The starting design is a nanobody set against the PIN domain from Moraxella equi, with all three CDR loops on a mostly helical surface.

Target: MMASYLLDTHTLLWWWVCPSSLSANARAQIANKDNQIFISLINLWELGIKYQKGKLPIAQKAVEWFEILAKEDGFVILSTKLIHARTASSYQQAHSDPFDRMLVAQAECERLILSRPYQTLLTKQKTILVQCKL

Starting nanobody: QVQLAESGGGLVQPGGSLRLSCSASGGTLLGGTMGWYRQAPGKQRELVASILLLDPDITNYADSVKGRFTISRDNVEKRVYLEMNNLKPEDTAVYYCNADTGRGNYWGQGTQVTVSS

Predicted structure:
Amino acid sequence: MMASYLLDTHTLLWWWVCPSSLSANARAQIANKDNQIFISLINLWELGIKYQKGKLPIAQKAVEWFEILAKEDGFVILSTKLIHARTASSYQQAHSDPFDRMLVAQAECERLILSRPYQTLLTKQKTILVQCKL
Amino acid sequence: QVQLAESGGGLVQPGGSLRLSCSASGGTLLGGTMGWYRQAPGKQRELVASILLLDPDITNYADSVKGRFTISRDNVEKRVYLEMNNLKPEDTAVYYCNADTGRGNYWGQGTQVTVSS
Repeated sequence: MMASYLLDTHTLLWWWVCPSSLSANARAQIANKDNQIFISLINLWELGIKYQKGKLPIAQKAVEWFEILAKEDGFVILSTKLIHARTASSYQQAHSDPFDRMLVAQAECERLILSRPYQTLLTKQKTILVQCKL
Repeated sequence: QVQLAESGGGLVQPGGSLRLSCSASGGTLLGGTMGWYRQAPGKQRELVASILLLDPDITNYADSVKGRFTISRDNVEKRVYLEMNNLKPEDTAVYYCNADTGRGNYWGQGTQVTVSS
């Protein structure tokens, strides 16, 4: 079965840094060569901002080597288009994270399945280190 | 396909030192973790040490080896090492190199470490 996924930023970070932190299902879907995996410049931007703020020290190489890592995994880097920004601005959410709004809009506009774990990343960087037994 | 090969095992006296080496071939390992596990006769395989490939300063150790063992990565030779100091008879085991990537979980064939008078 073919499916096309857009990875949210935390799923992408876990995939590159510590795959054991992903659910078995998420890992299997991304590893399945029949699936096409997209990642976004929004992923890069979010990782970079959170790294610069000291919130994700583990993201340094993911930011620095974003394109090389994507190439090695066969991931397609999704460009940002006018329709993505316009769609993201139209959502009726009262407290949505702007990175999440753009990723949802990109997934909707490009007809991709957005791969989502729970969204508590600040706590999860320390949890990821414990889960990987690092 | 990634293949891992261990070296550096052998017989050593208590208090001695050994350096294990793990090399990868047949593919590129940019992300994920590499580490060392060990299995003594009649026991389950246990984690000894691990290192993040994207940030080699981030390492983890079993409590039983903290302060005695050091895991590291050599950028020049693309190898992962385990420096084992102050070895004890209870460190006797087959030591396995492991790489856990998104697409695969790879194991070497193992190298015997024996700590005995």

Numbering is sequential along each chain, not by an antibody scheme, and residues are the binder's unless marked as the target's. In CDR1, G32 makes a backbone-to-backbone hydrogen bond with target W16, and L30 rests on target L69 and E72. In CDR2, L52, L54 and I58 cover a largely hydrophobic patch including target V17, I58 and L69. CDR3 forms salt bridges from D100 to target R27 and from R103 to target D73. These structures and all effects on binding are a prediction model's estimates, not measurements.

The first step is G32->N, at the glycine bonded to the backbone of target W16. The result is a large predicted loss, with no reliable pose. Such close backbone pairing may leave no room for a side chain.

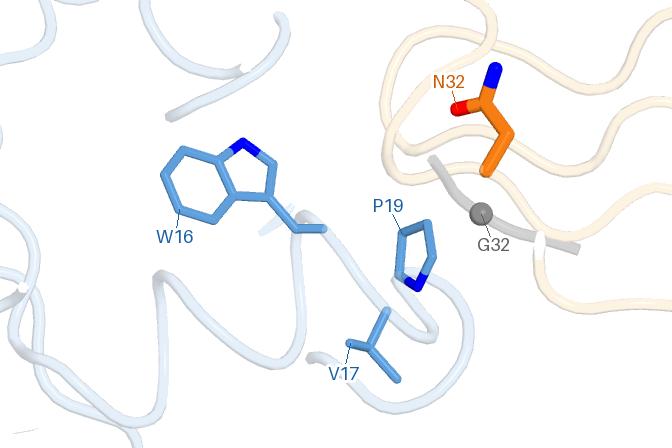
G32->N near target W16, V17 and P19, with the old side chain gray, the new one orange and target residues blue. Dashes in these pictures mark polar contacts in a single prediction; the text counts only contacts that most of the models share.

Next door, G31->A replaces a glycine that only grazes target W16. It comes out ahead in the prediction and is kept. The alanine packs against that tryptophan, its methyl probably filling a small hydrophobic gap.

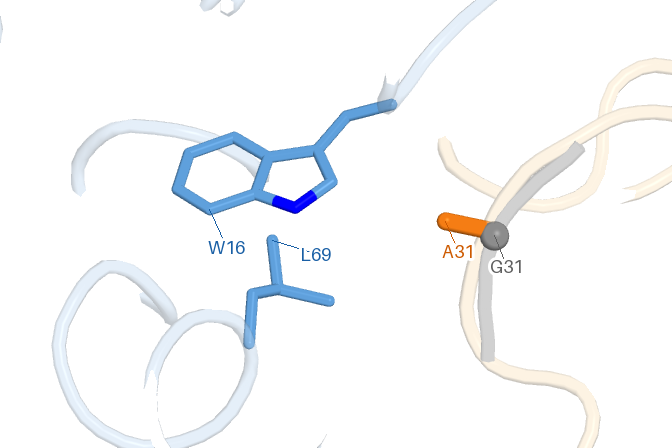
G31->A with target W16 and L69.

L30->F + T33->Y changes a leucine lying on target L69 and E72 and a threonine brushing target V17. The pair is a predicted loss. Y33 reaches target C132 and L134, but F30 hardly meets target E72, and the salt bridge from D100 to target R27 disappears. The two rings may disturb the fit, though neither can be blamed alone.

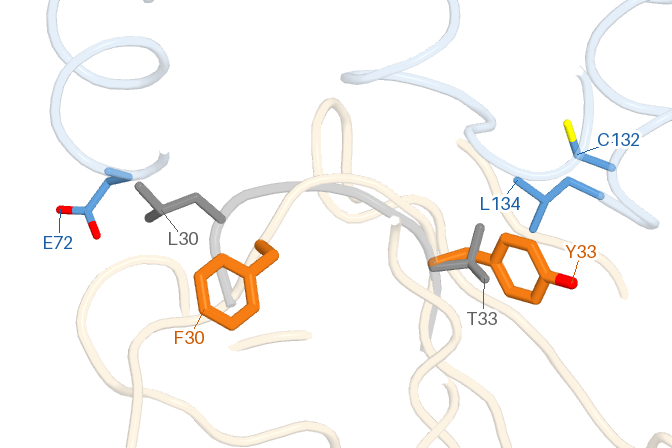
L30->F + T33->Y with target E72, C132 and L134, the old binder laid onto the new pose.

In T28->S + T101->L, the first threonine packs and hydrogen-bonds with target E72, while the second by now only skims target P19. A predicted gain follows, and both replacements join A31 in the best design so far. L101 makes a backbone hydrogen bond to target R27, S28 has little contact with target E72, and R103 loses its salt bridge to target D73. The contacts do not clearly explain the gain or show which replacement supplies it.

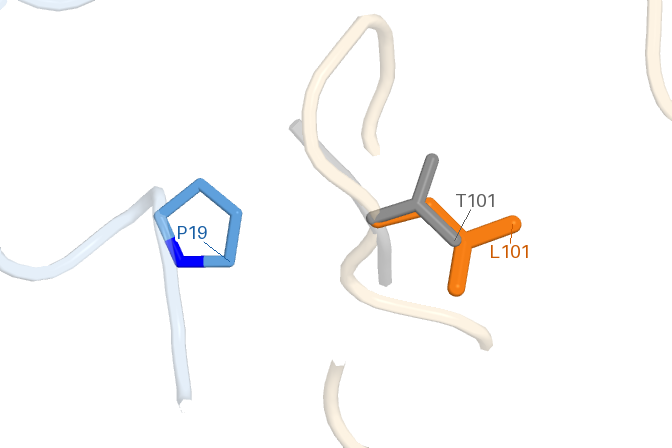
T101->L beside target P19.

S28->T + T33->G restores the threonine near target E72 and strips one that bonds to the backbone of target V17 and packs on target L134. This falls far behind in the prediction. T28 regains its hold on the glutamate, but G33 keeps only a faint touch on the valine. Losing the T33 side chain is a plausible cause, though this step does not isolate it.

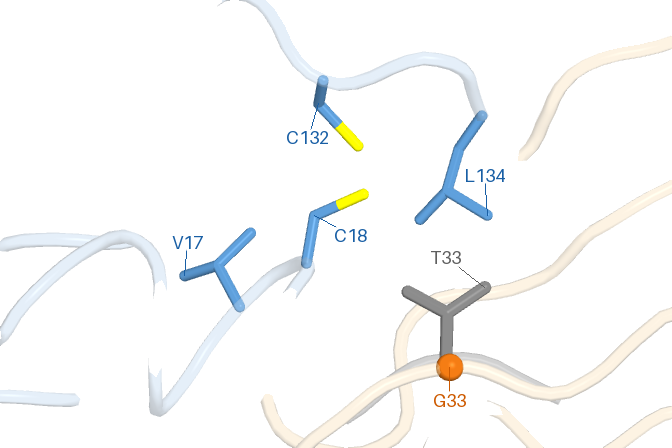
T33->G with target V17, C18, C132 and L134.

S28->G removes the serine side chain that lightly touches target E72. The predicted loss is large. Glycine touches the glutamate just as lightly, so the contacts offer little explanation. The missing hydroxyl or a floppier loop may matter.

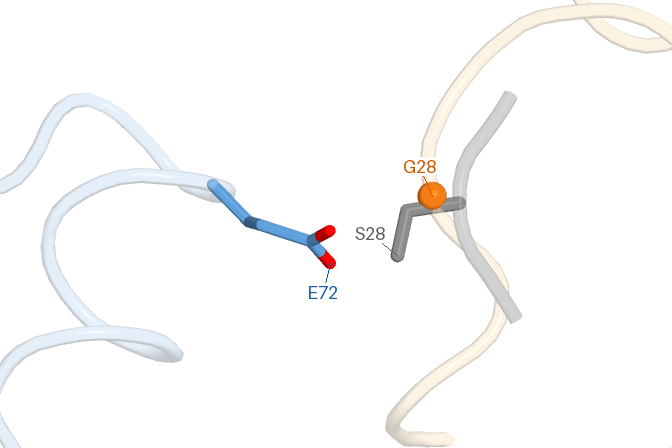
S28->G beside target E72.

L30->I + D100->M alters the leucine on target E72 and the aspartate that hydrogen-bonds to target S20 and pairs with target R27. The design comes out far behind in the prediction and has no dependable pose. Branching near the CDR1 backbone, the loss of the aspartate's polar contacts, or both could be responsible.

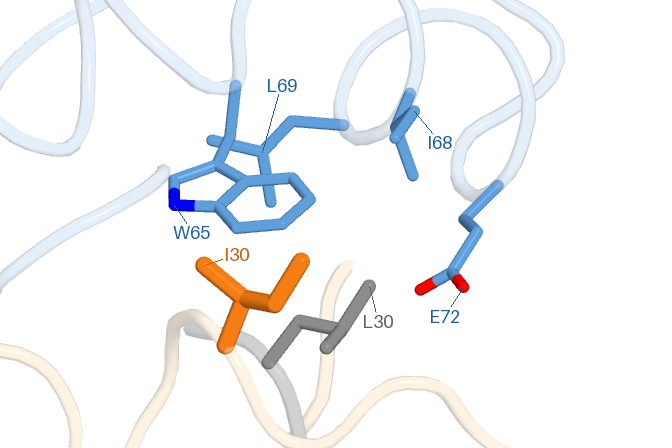
L30->I with target W65, I68, L69 and E72.

S28->F + L101->E replaces the serine at the edge of target E72 and the leucine whose backbone bonds to target R27. The prediction puts it behind. F28 finds no lasting partner, and E101 merely brushes target P19, forming no salt bridge with the arginine. Neither new side chain seems to make up for the lost bond.

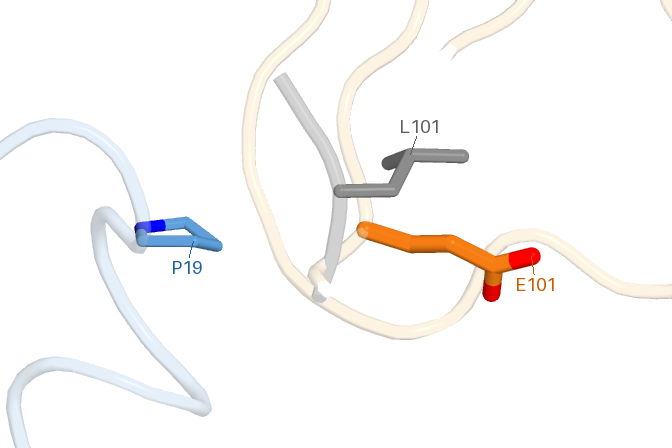
L101->E beside target P19.

G32->S puts a small side chain on the glycine paired with target W16. This brings a large predicted loss, and no pose can be trusted. With serine faring like asparagine, the position probably needs glycine's minimal size or its backbone freedom.

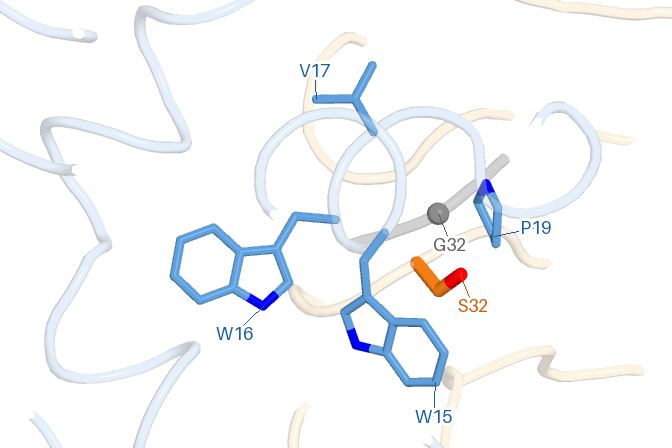
G32->S with target W15, W16, V17 and P19.

L54->A shortens the leucine that lies on target K61 and L69. The variant lands far behind in the prediction. Alanine contacts target V17 and K61 but not L69, and L30 leaves target E72. New hydrogen bonds from S28 to that glutamate do not compensate, suggesting that the leucine's hydrophobic reach matters more.

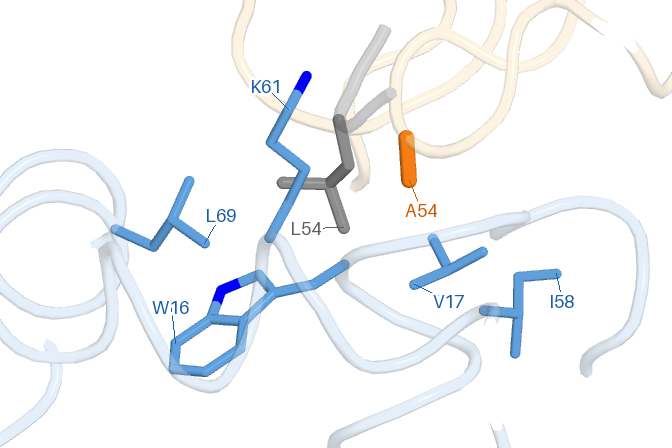
L54->A with target W16, V17, I58, K61 and L69.

D100->F gives up the aspartate's hydrogen bonds to target S20 and its salt bridge to target R27. It is a predicted gain, and F100 enters the best design so far. The ring packs against target P19, S20 and R27. R103 recovers its salt bridge to target D73, although G102 loses a backbone bond to target R27. A flat ring suits proline and the long side chain of arginine, and burying that surface may be worth more than polar bonds that compete with water.

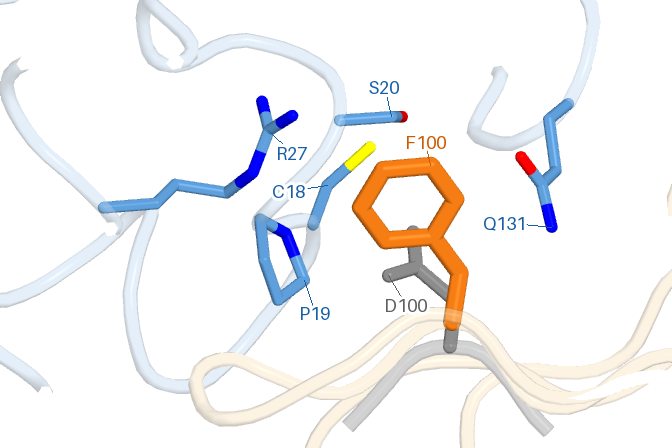
D100->F with target C18, P19, S20, R27 and Q131.

L54->W + F100->H changes the leucine now spanning target I58, K61, A62 and L69 and the ring on target P19, S20 and R27. A large predicted loss results, and the pose shifts. W54 reaches target W16 and W65 among others, and H100 lies on target W15 and P19, but A31 and G32 both lose target W16. Tryptophan's bulk or histidine's polarity may unseat the binder.

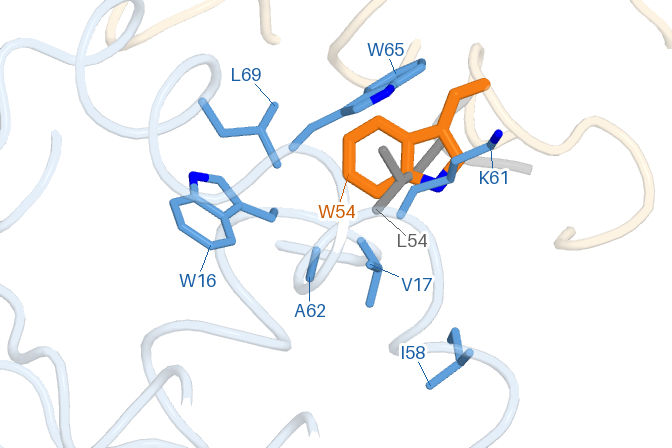
L54->W with target W16, V17, I58, K61, A62, W65 and L69.

I58->L swaps in an isomer where the binder's isoleucine packs against the target's own I58 and L134. It comes out far behind in the prediction, without a credible pose. Size and hydrophobicity hardly change, so the placement of the branch likely matters, either for packing or for the shape of CDR2.

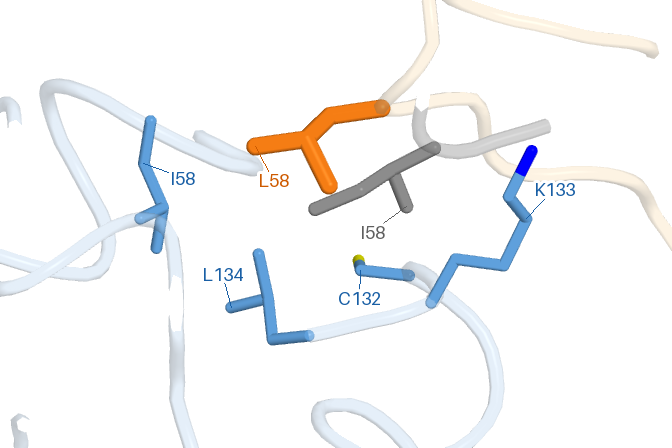
Binder I58->L with target I58, C132, K133 and L134.

S28->D replaces a serine that, in the best design so far, hydrogen-bonds to target E72. The predicted loss is large, and the pose becomes uncertain. Aspartate would exchange a hydrogen-bond donor for a negative charge beside the glutamate, which probably repels it.

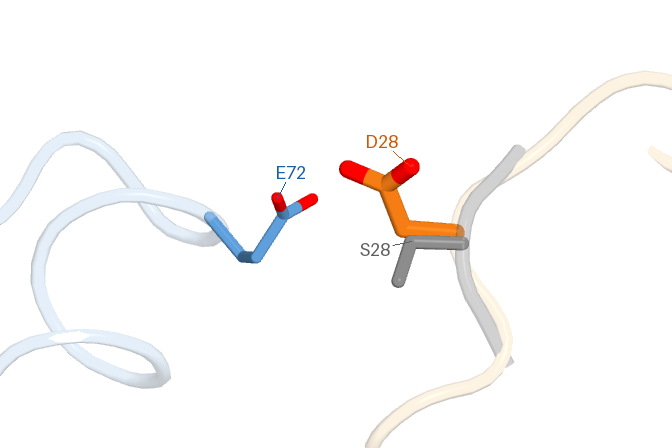
S28->D with target E72, the variant laid onto the earlier design's pose.

N98->H changes the CDR3 asparagine that hydrogen-bonds to target Q131. The prediction places it far behind and settles on no firm pose. Histidine can also form hydrogen bonds, but its larger ring may not fit where the amide does.

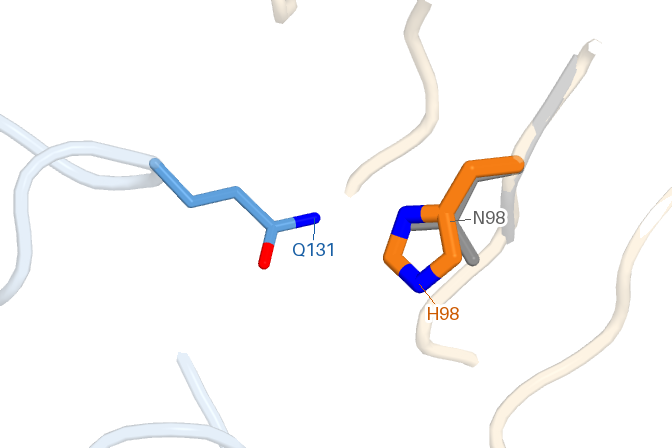
N98->H with target Q131, the variant laid onto the earlier design's pose.

S28->V makes a hydrophobic replacement at the serine bonded to target E72. The outcome is a large predicted loss with no convincing pose. Valine is close in size to the original threonine but has no hydroxyl, which suggests that this group is useful here.

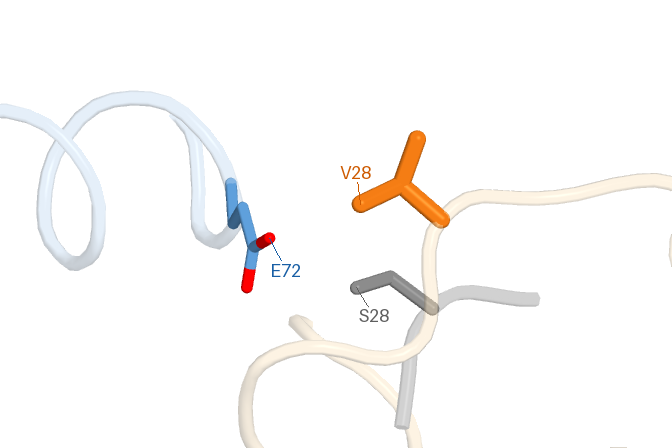
S28->V beside target E72.

L54->V + F100->N shrinks both the leucine on the patch around target L69 and the ring on target P19, S20 and R27. The pair trails far behind in the prediction, and the binder moves. V54 touches target V17 and makes a backbone bond to target K61, N100 holds no stable contact, and G32 loses its bond to target W16. Reduced hydrophobic cover at either site could explain this.

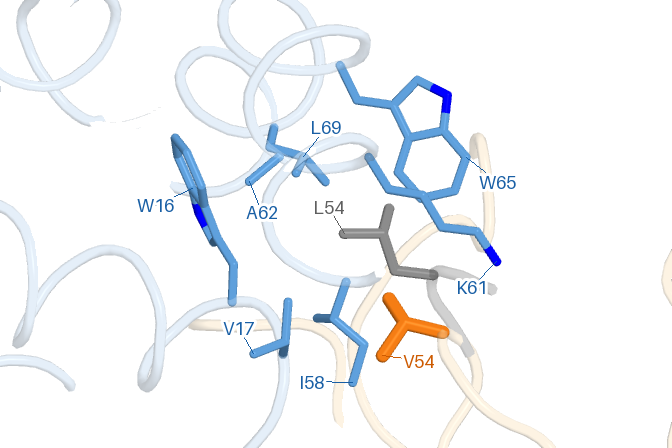
L54->V with target W16, V17, I58, K61, A62, W65 and L69.

L101->W enlarges a leucine that now just grazes target P19. It gives a large predicted loss and a shifted pose. W101 packs and hydrogen-bonds with target E72, while F100 leaves target S20 and R27 for W15. The indole appears to gain its contacts at the expense of its neighbour's better seat.

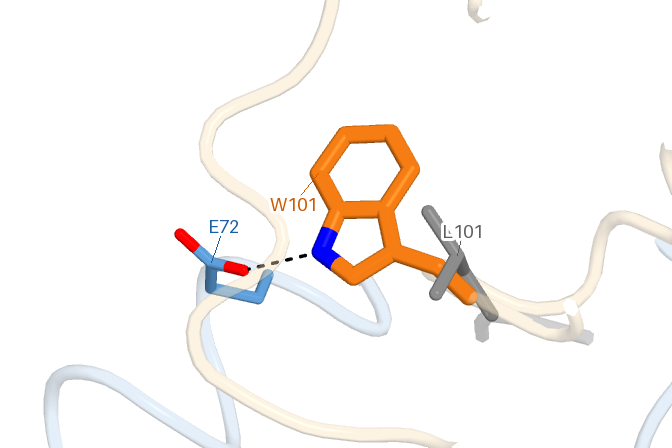
L101->W with target E72, the old binder laid onto the new pose.

The best design overall carries T28->S + G31->A + D100->F + T101->L. It comes out far ahead of the start in the prediction, with a confidently modelled interface.

Final nanobody: QVQLAESGGGLVQPGGSLRLSCSASGGSLLAGTMGWYRQAPGKQRELVASILLLDPDITNYADSVKGRFTISRDNVEKRVYLEMNNLKPEDTAVYYCNAFLGRGNYWGQGTQVTVSS

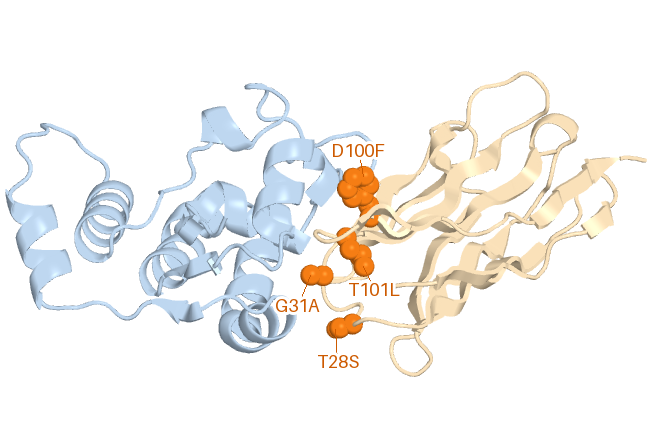
The whole final complex, with the target pale blue, the binder pale orange and the side chains that differ from the start as orange spheres.

Against this target, the predictions favor a compact CDR1: glycine at 32 for the backbone bond to target W16, alanine at 31 against the same residue, and a small hydroxyl side chain at 28 near target E72. In CDR2 they favor leucine at 54, across target I58, K61, A62 and L69, and isoleucine at 58, against target I58 and L134. In CDR3 they favor phenylalanine at 100, over target P19, S20 and R27, and asparagine at 98. N98 shares target Q131 with T33, Y37 and S50, while R103 pairs with target D73. The roles of Y37, S50 and R103 rest on modelled contacts alone, and L30 and T33 were changed only in pairs.

The predictions disfavor adding a side chain at 32, dropping the hydroxyl or adding negative charge at 28, shortening 54, moving the branch at 58, and placing histidine at 98 or tryptophan at 101. Close fit appears to count for more than extra bulk or extra polar bonds.